Mutating a minibinder against a phage-type zinc finger protein

The target is a DNA-binding phage zinc finger domain-containing protein from Pseudonocardiaceae: MTPRQREEYRLSTYAEREQLREIAQTVPCPEPPLGCGRPADEPCVNRIGEPLKHMDHTSRLRRAQAAKDPS

The starting binder has 94 residues: HLYTKEELKREIATILDILDSPLIMRKVSEKDQERARRHLTNAIDEMLNSGKPYVSREQIFNAILNAAMVVLLPQGRSRDIIRDEVRIYFDDQI

A model of the two together, with the target as the first chain:
Amino acid sequence: MTPRQREEYRLSTYAEREQLREIAQTVPCPEPPLGCGRPADEPCVNRIGEPLKHMDHTSRLRRAQAAKDPS
Amino acid sequence: HLYTKEELKREIATILDILDSPLIMRKVSEKDQERARRHLTNAIDEMLNSGKPYVSREQIFNAILNAAMVVLLPQGRSRDIIRDEVRIYFDDQI
Repeated sequence: MTPRQREEYRLSTYAEREQLREIAQTVPCPEPPLGCGRPADEPCVNRIGEPLKHMDHTSRLRRAQAAKDPS
Repeated sequence: HLYTKEELKREIATILDILDSPLIMRKVSEKDQERARRHLTNAIDEMLNSGKPYVSREQIFNAILNAAMVVLLPQGRSRDIIRDEVRIYFDDQI
């Protein structure tokens, strides 16, 4: 993989991560241990209460996607 | 940083959650995702059933990475890219 290809990969994944976080934050995160219990419009947190920087919990994203498309 | 078995048990849901990420499991069939999950749960079981009282942070990271590589390397995915992605979410969430 060339340096240009690696940089293009990083840019595309950054945009995709932000889109998925927007979707996930439409719902509250599942309660521990499945998630972190944070309310809608707030980022997920780790075990020590720090906001996640890159992705919210996958269980939260799945909840949000199920709410939009119940089939 | 070292985890007791009790601390590892508390992290299992997050560990599996990282592996299930759609940004890691890109274009992976449901069957292959289940296979990766099985590899990860087997590795966690081995750590929990070990005679050692502690598990290192790097052992947990490598368990996730190895499970992802089982299904992603055969697709021709870059080992370095897989490692970078797993590291980002691991450092953020664990």

The site spans the target's N-terminal region, from M1 to L20, loops around P33, R47 and H54, and a helix carrying T58 and R62. The binder meets it with its first helix, the following loop and its fourth helix. Each variant is compared with the parent sequence, the best design so far. All structures and effects here come from a computational model and, however plausible, remain unmeasured.

1. Will the target be bound less tightly after I88E? Prediction: yes, less tightly. In the binder's fourth helix, I88 rests against target H54. With glutamate the model cannot settle on a pose, perhaps because another acid sits poorly among binder D84, E85 and D92.

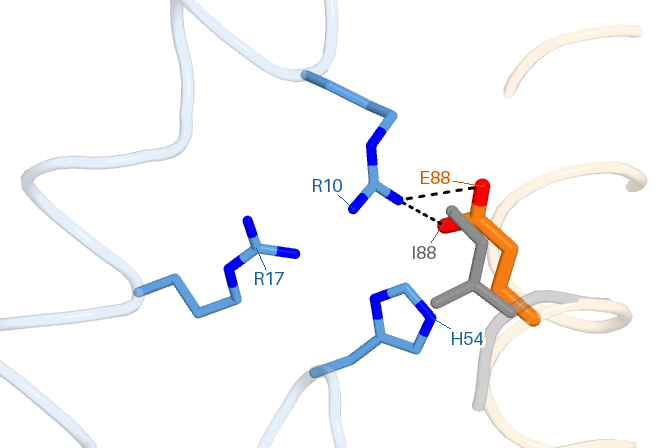
I88E near target R10, R17 and H54, with the old side chain gray, the new one orange and target residues blue. The close-ups each come from a single predicted structure, whose polar contacts are dashed; the discussion ignores those that don't recur across predictions.

2. Do D80N and I81V make the binder stick better? Prediction: no, binding gets worse. Both fourth-helix residues originally touch target R6, and I81 also reaches target M1 and Y9. No reliable pose emerges, and either the lost charge or the smaller hydrophobic side chain could be responsible.

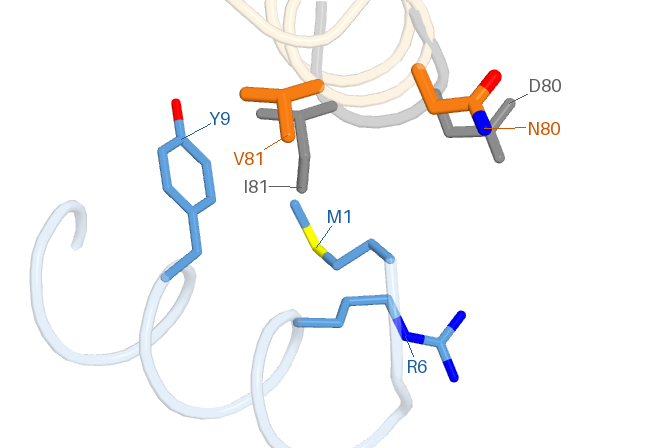
D80N and I81V beside target M1, R6 and Y9.

3. Do D17N and E85K hurt binding? Prediction: yes, badly. In the first helix, binder D17 hydrogen-bonds to target T58 and S59, while in the fourth, E85 lies against target Y9. The variant has no dependable placement. Neutralizing one acid and reversing another plausibly clashes with this arginine-rich site.

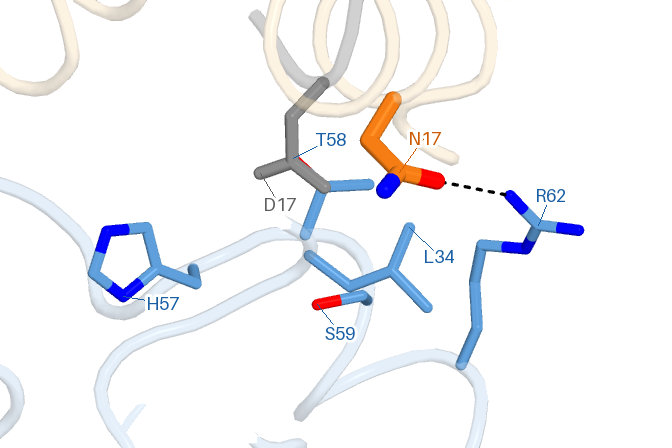
D17N among target L34, H57, T58, S59 and R62.

4. Is the target held less tightly after Q93Y? Prediction: yes, less tightly. Near the binder's C-terminus, Q93 touches target L52. Tyrosine keeps that contact, reaches target H57 and hydrogen-bonds to the backbone of target D56. However, binder E11 leaves target R47 and binder Y89 leaves target H54, losses that may outweigh the local gain.

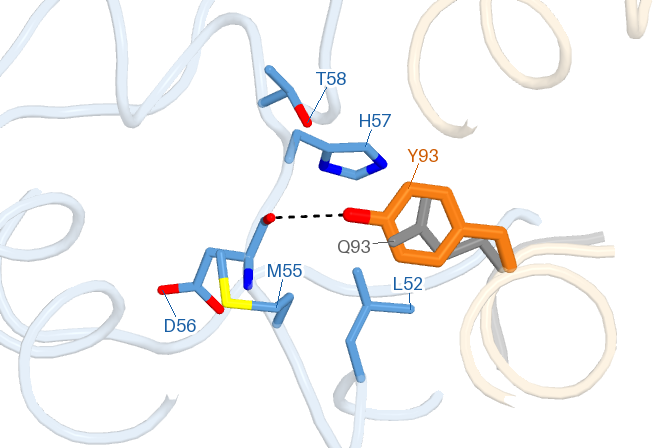
Q93Y with target L52, M55, D56, H57 and T58.

5. Does I88K improve the binder's grip? Prediction: no, binding stays roughly where it was. Lysine still lies against target H54, although its charge comes close to target R17 and binder E11 loses contact with target R47. Isoleucine is evidently replaceable, but the parent sequence stands.

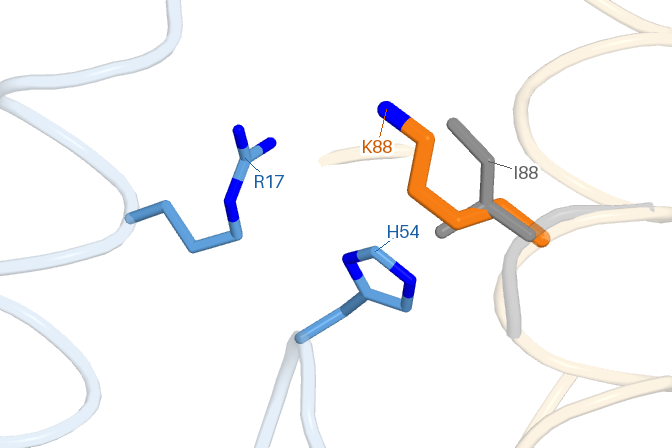
I88K next to target R17 and H54.

6. Do L23S and I81S harm binding? Prediction: yes, severely. Loop residue L23 nestles among target E16, R17, L20 and M55, and I81 covers target M1, R6 and Y9. With serines, the pose becomes uncertain. Such small polar side chains probably leave these patches uncovered, though their shares of the damage are unknown.

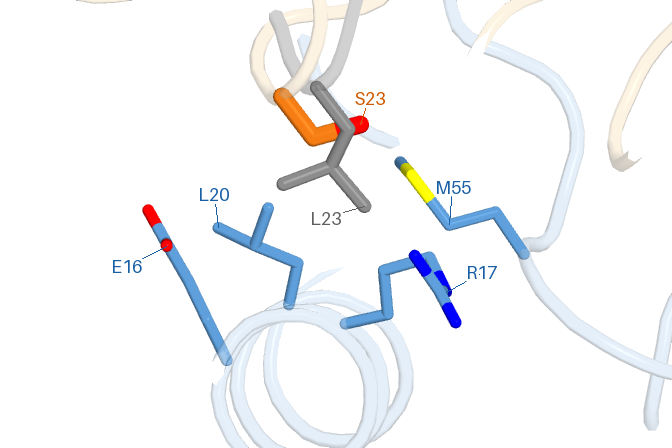
L23S facing target E16, R17, L20 and M55.

7. Will T14L and I88G loosen the hold on the target? Prediction: no, they tighten it. First-helix T14 has no stable contact, whereas leucine grazes target P33, L34, R47 and H57. Glycine only brushes target H54. Binder D17 trades its contact with target H57 for a salt bridge to target R62, and binder S21 hydrogen-bonds to target T58. This reseating may explain the gain, but neither mutation alone can be credited. Both enter the parent sequence.

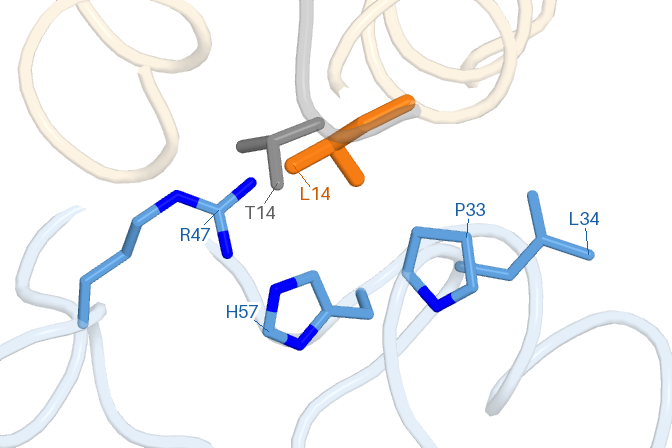
T14L near target P33, L34, R47 and H57.

8. Does Y89W make the binder stick better? Prediction: no, binding gets much worse. Like tyrosine, tryptophan in this fourth-helix position lies against target H54 and M55, and it adds a hydrogen bond to H54. Yet binder D17 and S21 lose contacts with target T58, and binder Q93 with target H57. The larger ring may be nudging the partners out of register.

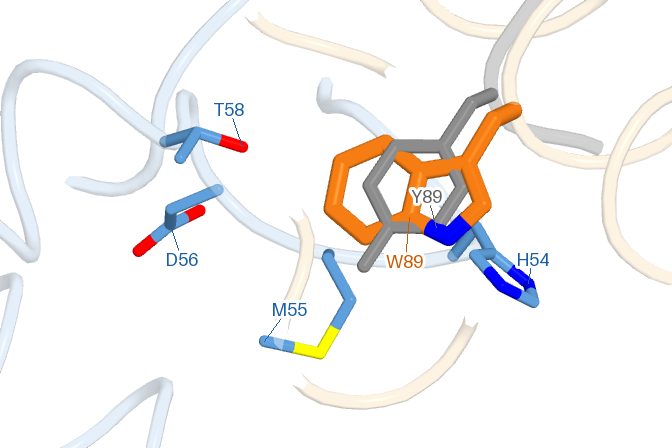
Y89W beside target H54, M55, D56 and T58.

9. Does L14H hurt binding? Prediction: yes, greatly. Leucine only skims target P33, L34, R47 and H57, yet histidine leaves the model without a trustworthy pose. Those light contacts hardly explain so large a loss, although a rigid polar ring may fit poorly here.

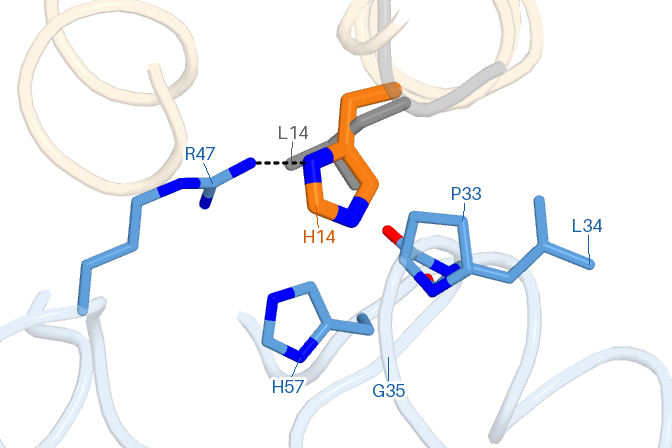
L14H with target P33, L34, G35, R47 and H57.

10. Will the target be bound less tightly after P22I and R26L? Prediction: yes, less tightly. In the binder's loop, P22 touches target L20 and L61, and R26 pairs with target E16. Isoleucine finds no lasting contact, while leucine meets target Y9. The binder shifts, and its D17 loses the salt bridge to target R62. Proline may help shape the loop, but the pair cannot establish that.

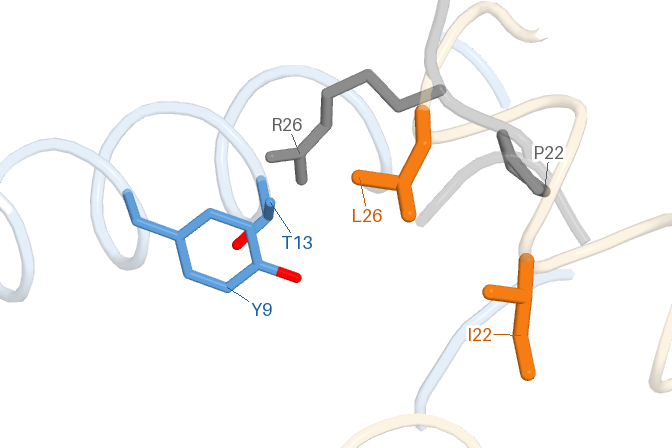
P22I and R26L with target Y9 and T13, the old binder overlaid on the new pose.

11. Do D17A and E85K strengthen binding? Prediction: no, they weaken it sharply. Binder D17 now engages target T58 and R62, while E85 hydrogen-bonds to target Y9 and H54 and forms a salt bridge with target R17. The variant cannot be placed reliably. Lysine would likely repel that arginine, but E85K again comes with a mutation at 17, so the blame is unresolved.

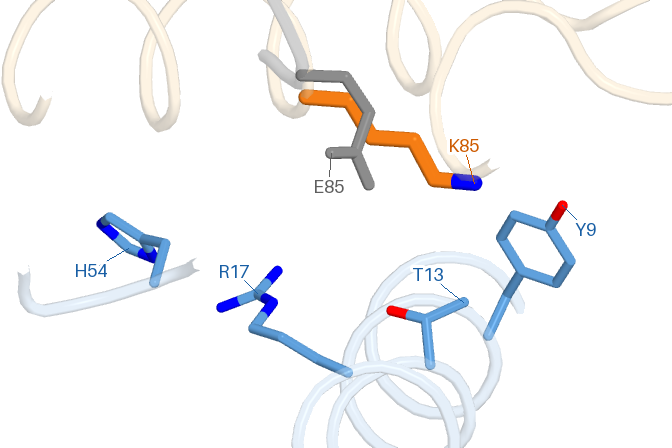
E85K among target Y9, T13, R17 and H54.

12. Does E85N impair binding? Prediction: yes, binding suffers. Shorter and neutral, asparagine keeps the hydrogen bond to target Y9 but gives up target H54 and the salt bridge to target R17. Binder D80 also releases target M1, and binder S21 releases target T58. Glutamate's reach and charge both appear useful.

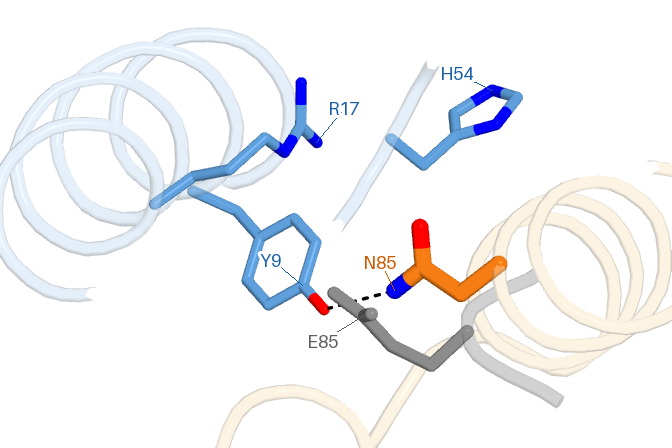
E85N beside target Y9, R17 and H54.

13. Is the target held less tightly after D80S? Prediction: yes, less tightly. Aspartate lies against target M1 and hydrogen-bonds to its backbone, whereas serine merely grazes target M1 and R6. The bond from binder S21 to target T58 also disappears. An acid probably suits this positively charged end of the target.

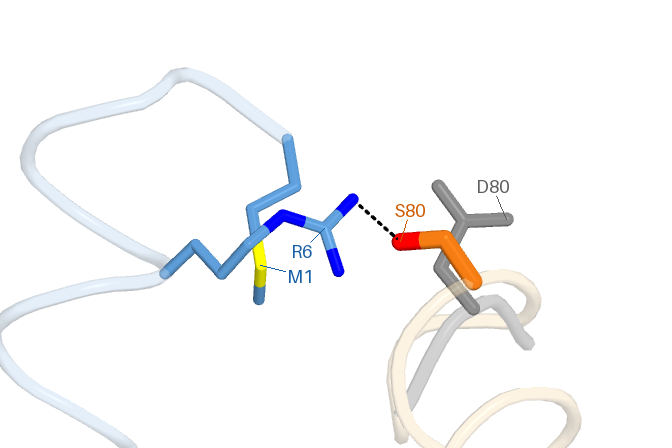
D80S near target M1 and R6.

14. Does L23F make the binder stick better? Prediction: yes, it greatly improves binding. Phenylalanine keeps leucine's contacts with target E16, R17, L20 and M55 and extends to target T13, so the ring probably fills this hollow more completely. Binder D80 gains a salt bridge to target R6, though binder D17 slips off target T58 and binder Q93 off target L52. L23F joins the parent sequence.

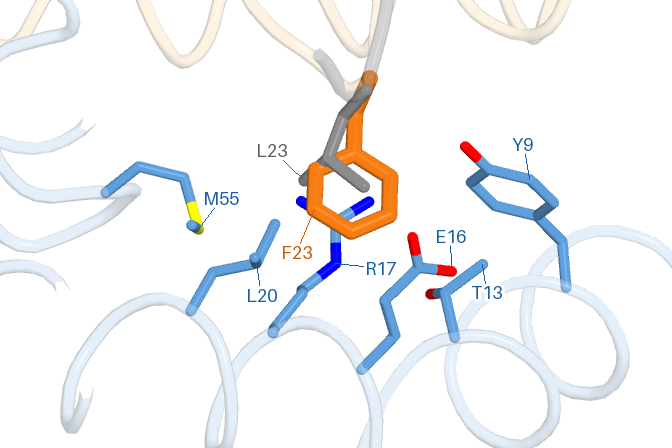
L23F with target Y9, T13, E16, R17, L20 and M55.

15. Do Y89V and D92K hurt binding? Prediction: yes, badly. Binder Y89 covers target H54 and M55, and D92, a helical turn later, hydrogen-bonds to the backbone of target K53 and H54. No credible pose remains. Valine presumably falls short, and lysine cannot accept hydrogen bonds as aspartate does, so either could be costly.

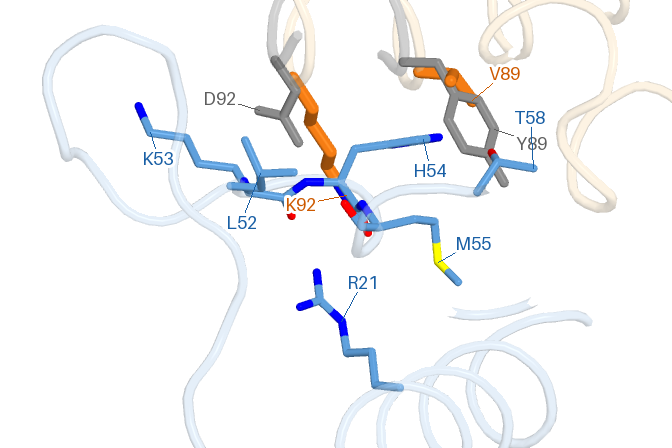
Y89V and D92K with target R21, L52, K53, H54, M55 and T58, the variant overlaid on the earlier pose.

16. Will the target be bound less tightly after M25I and R26M? Prediction: no, more tightly. Loop position 25 makes no persistent target contact before or after. Methionine at 26 gives up arginine's salt bridge to target E16 and settles against target L61, while binder K27 takes over the bridge. Adding hydrophobic contact while preserving the charge pair may explain the gain, though M25I could contribute. Both are carried forward.

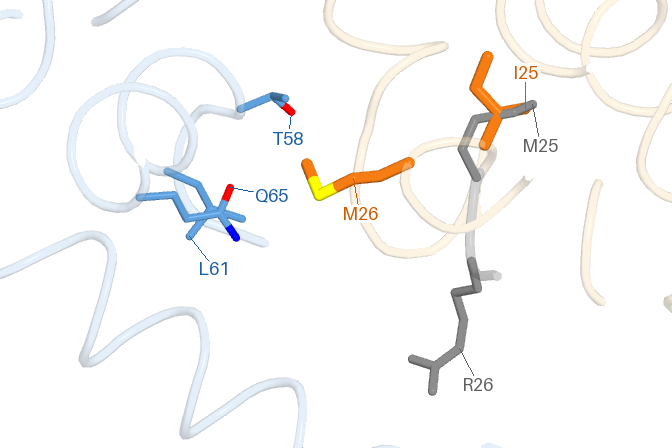
M25I and R26M with target T58, L61 and Q65, the old binder overlaid on the new pose.

17. Do D80Y and E85F improve the binder's grip? Prediction: no, binding gets much worse. Tyrosine still touches target M1, and phenylalanine target Y9 and H54, but the acids' hydrogen bonds and the salt bridge to target R17 vanish. Binder M26 also leaves target L61. Aromatic bulk seems a poor substitute for these polar interactions.

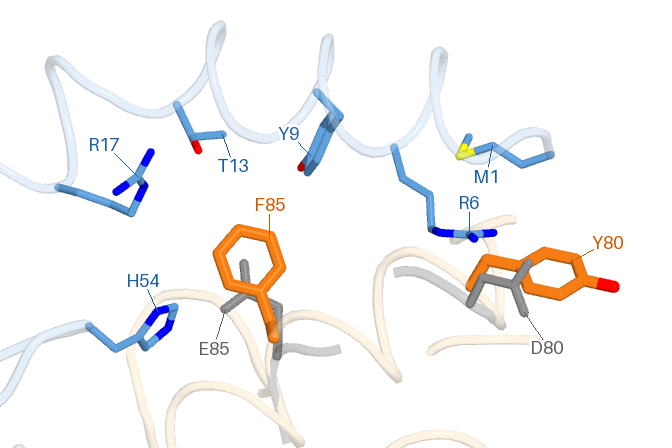
D80Y and E85F among target M1, R6, Y9, T13, R17 and H54.

The best design is variant 16, which carries T14L, L23F, M25I, R26M and I88G and is predicted to bind far better than the starting binder: HLYTKEELKREIALILDILDSPFIIMKVSEKDQERARRHLTNAIDEMLNSGKPYVSREQIFNAILNAAMVVLLPQGRSRDIIRDEVRGYFDDQI

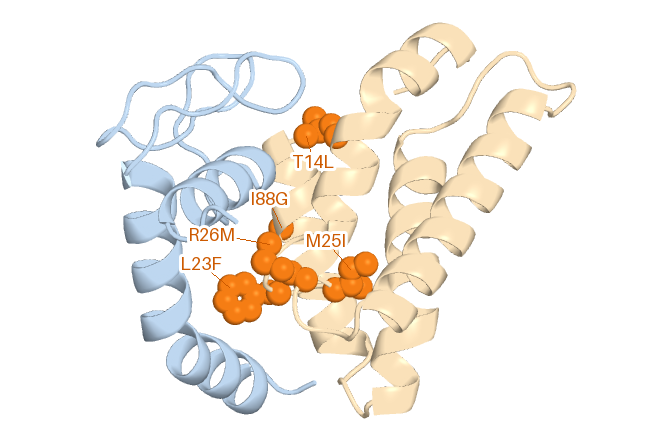
The final complex, with the target pale blue, the binder pale orange and the mutated side chains as orange spheres.

What, then, does this target want? The predictions favor a hydrophobic binder loop, above all F23 between target T13, L20 and M55, supported by P22 and M26 against target L61. They also favor L14 by target L34, I81 over target M1 and Y9, and Y89 against target H54 and M55.

Around these, the modelled interface relies on acids. Binder E11, D17, D84 and E85 pair with target R47, R62, R6 and R17 respectively, while binder D80 and D92 hydrogen-bond to the target's backbone. Binder K27 supplies a positive partner for target E16.

The evidence is clearest at positions 14, 23, 80, 85 and 89, each mutated alone, and the preferences at 17, 22, 26, 81 and 92 rest on paired mutations. The predictions argue against removing the acids at 80 and 85, and against histidine at 14, glutamate at 88, tryptophan at 89 or tyrosine at 93. A new local contact counts for little if the rest of the interface loosens to accommodate it.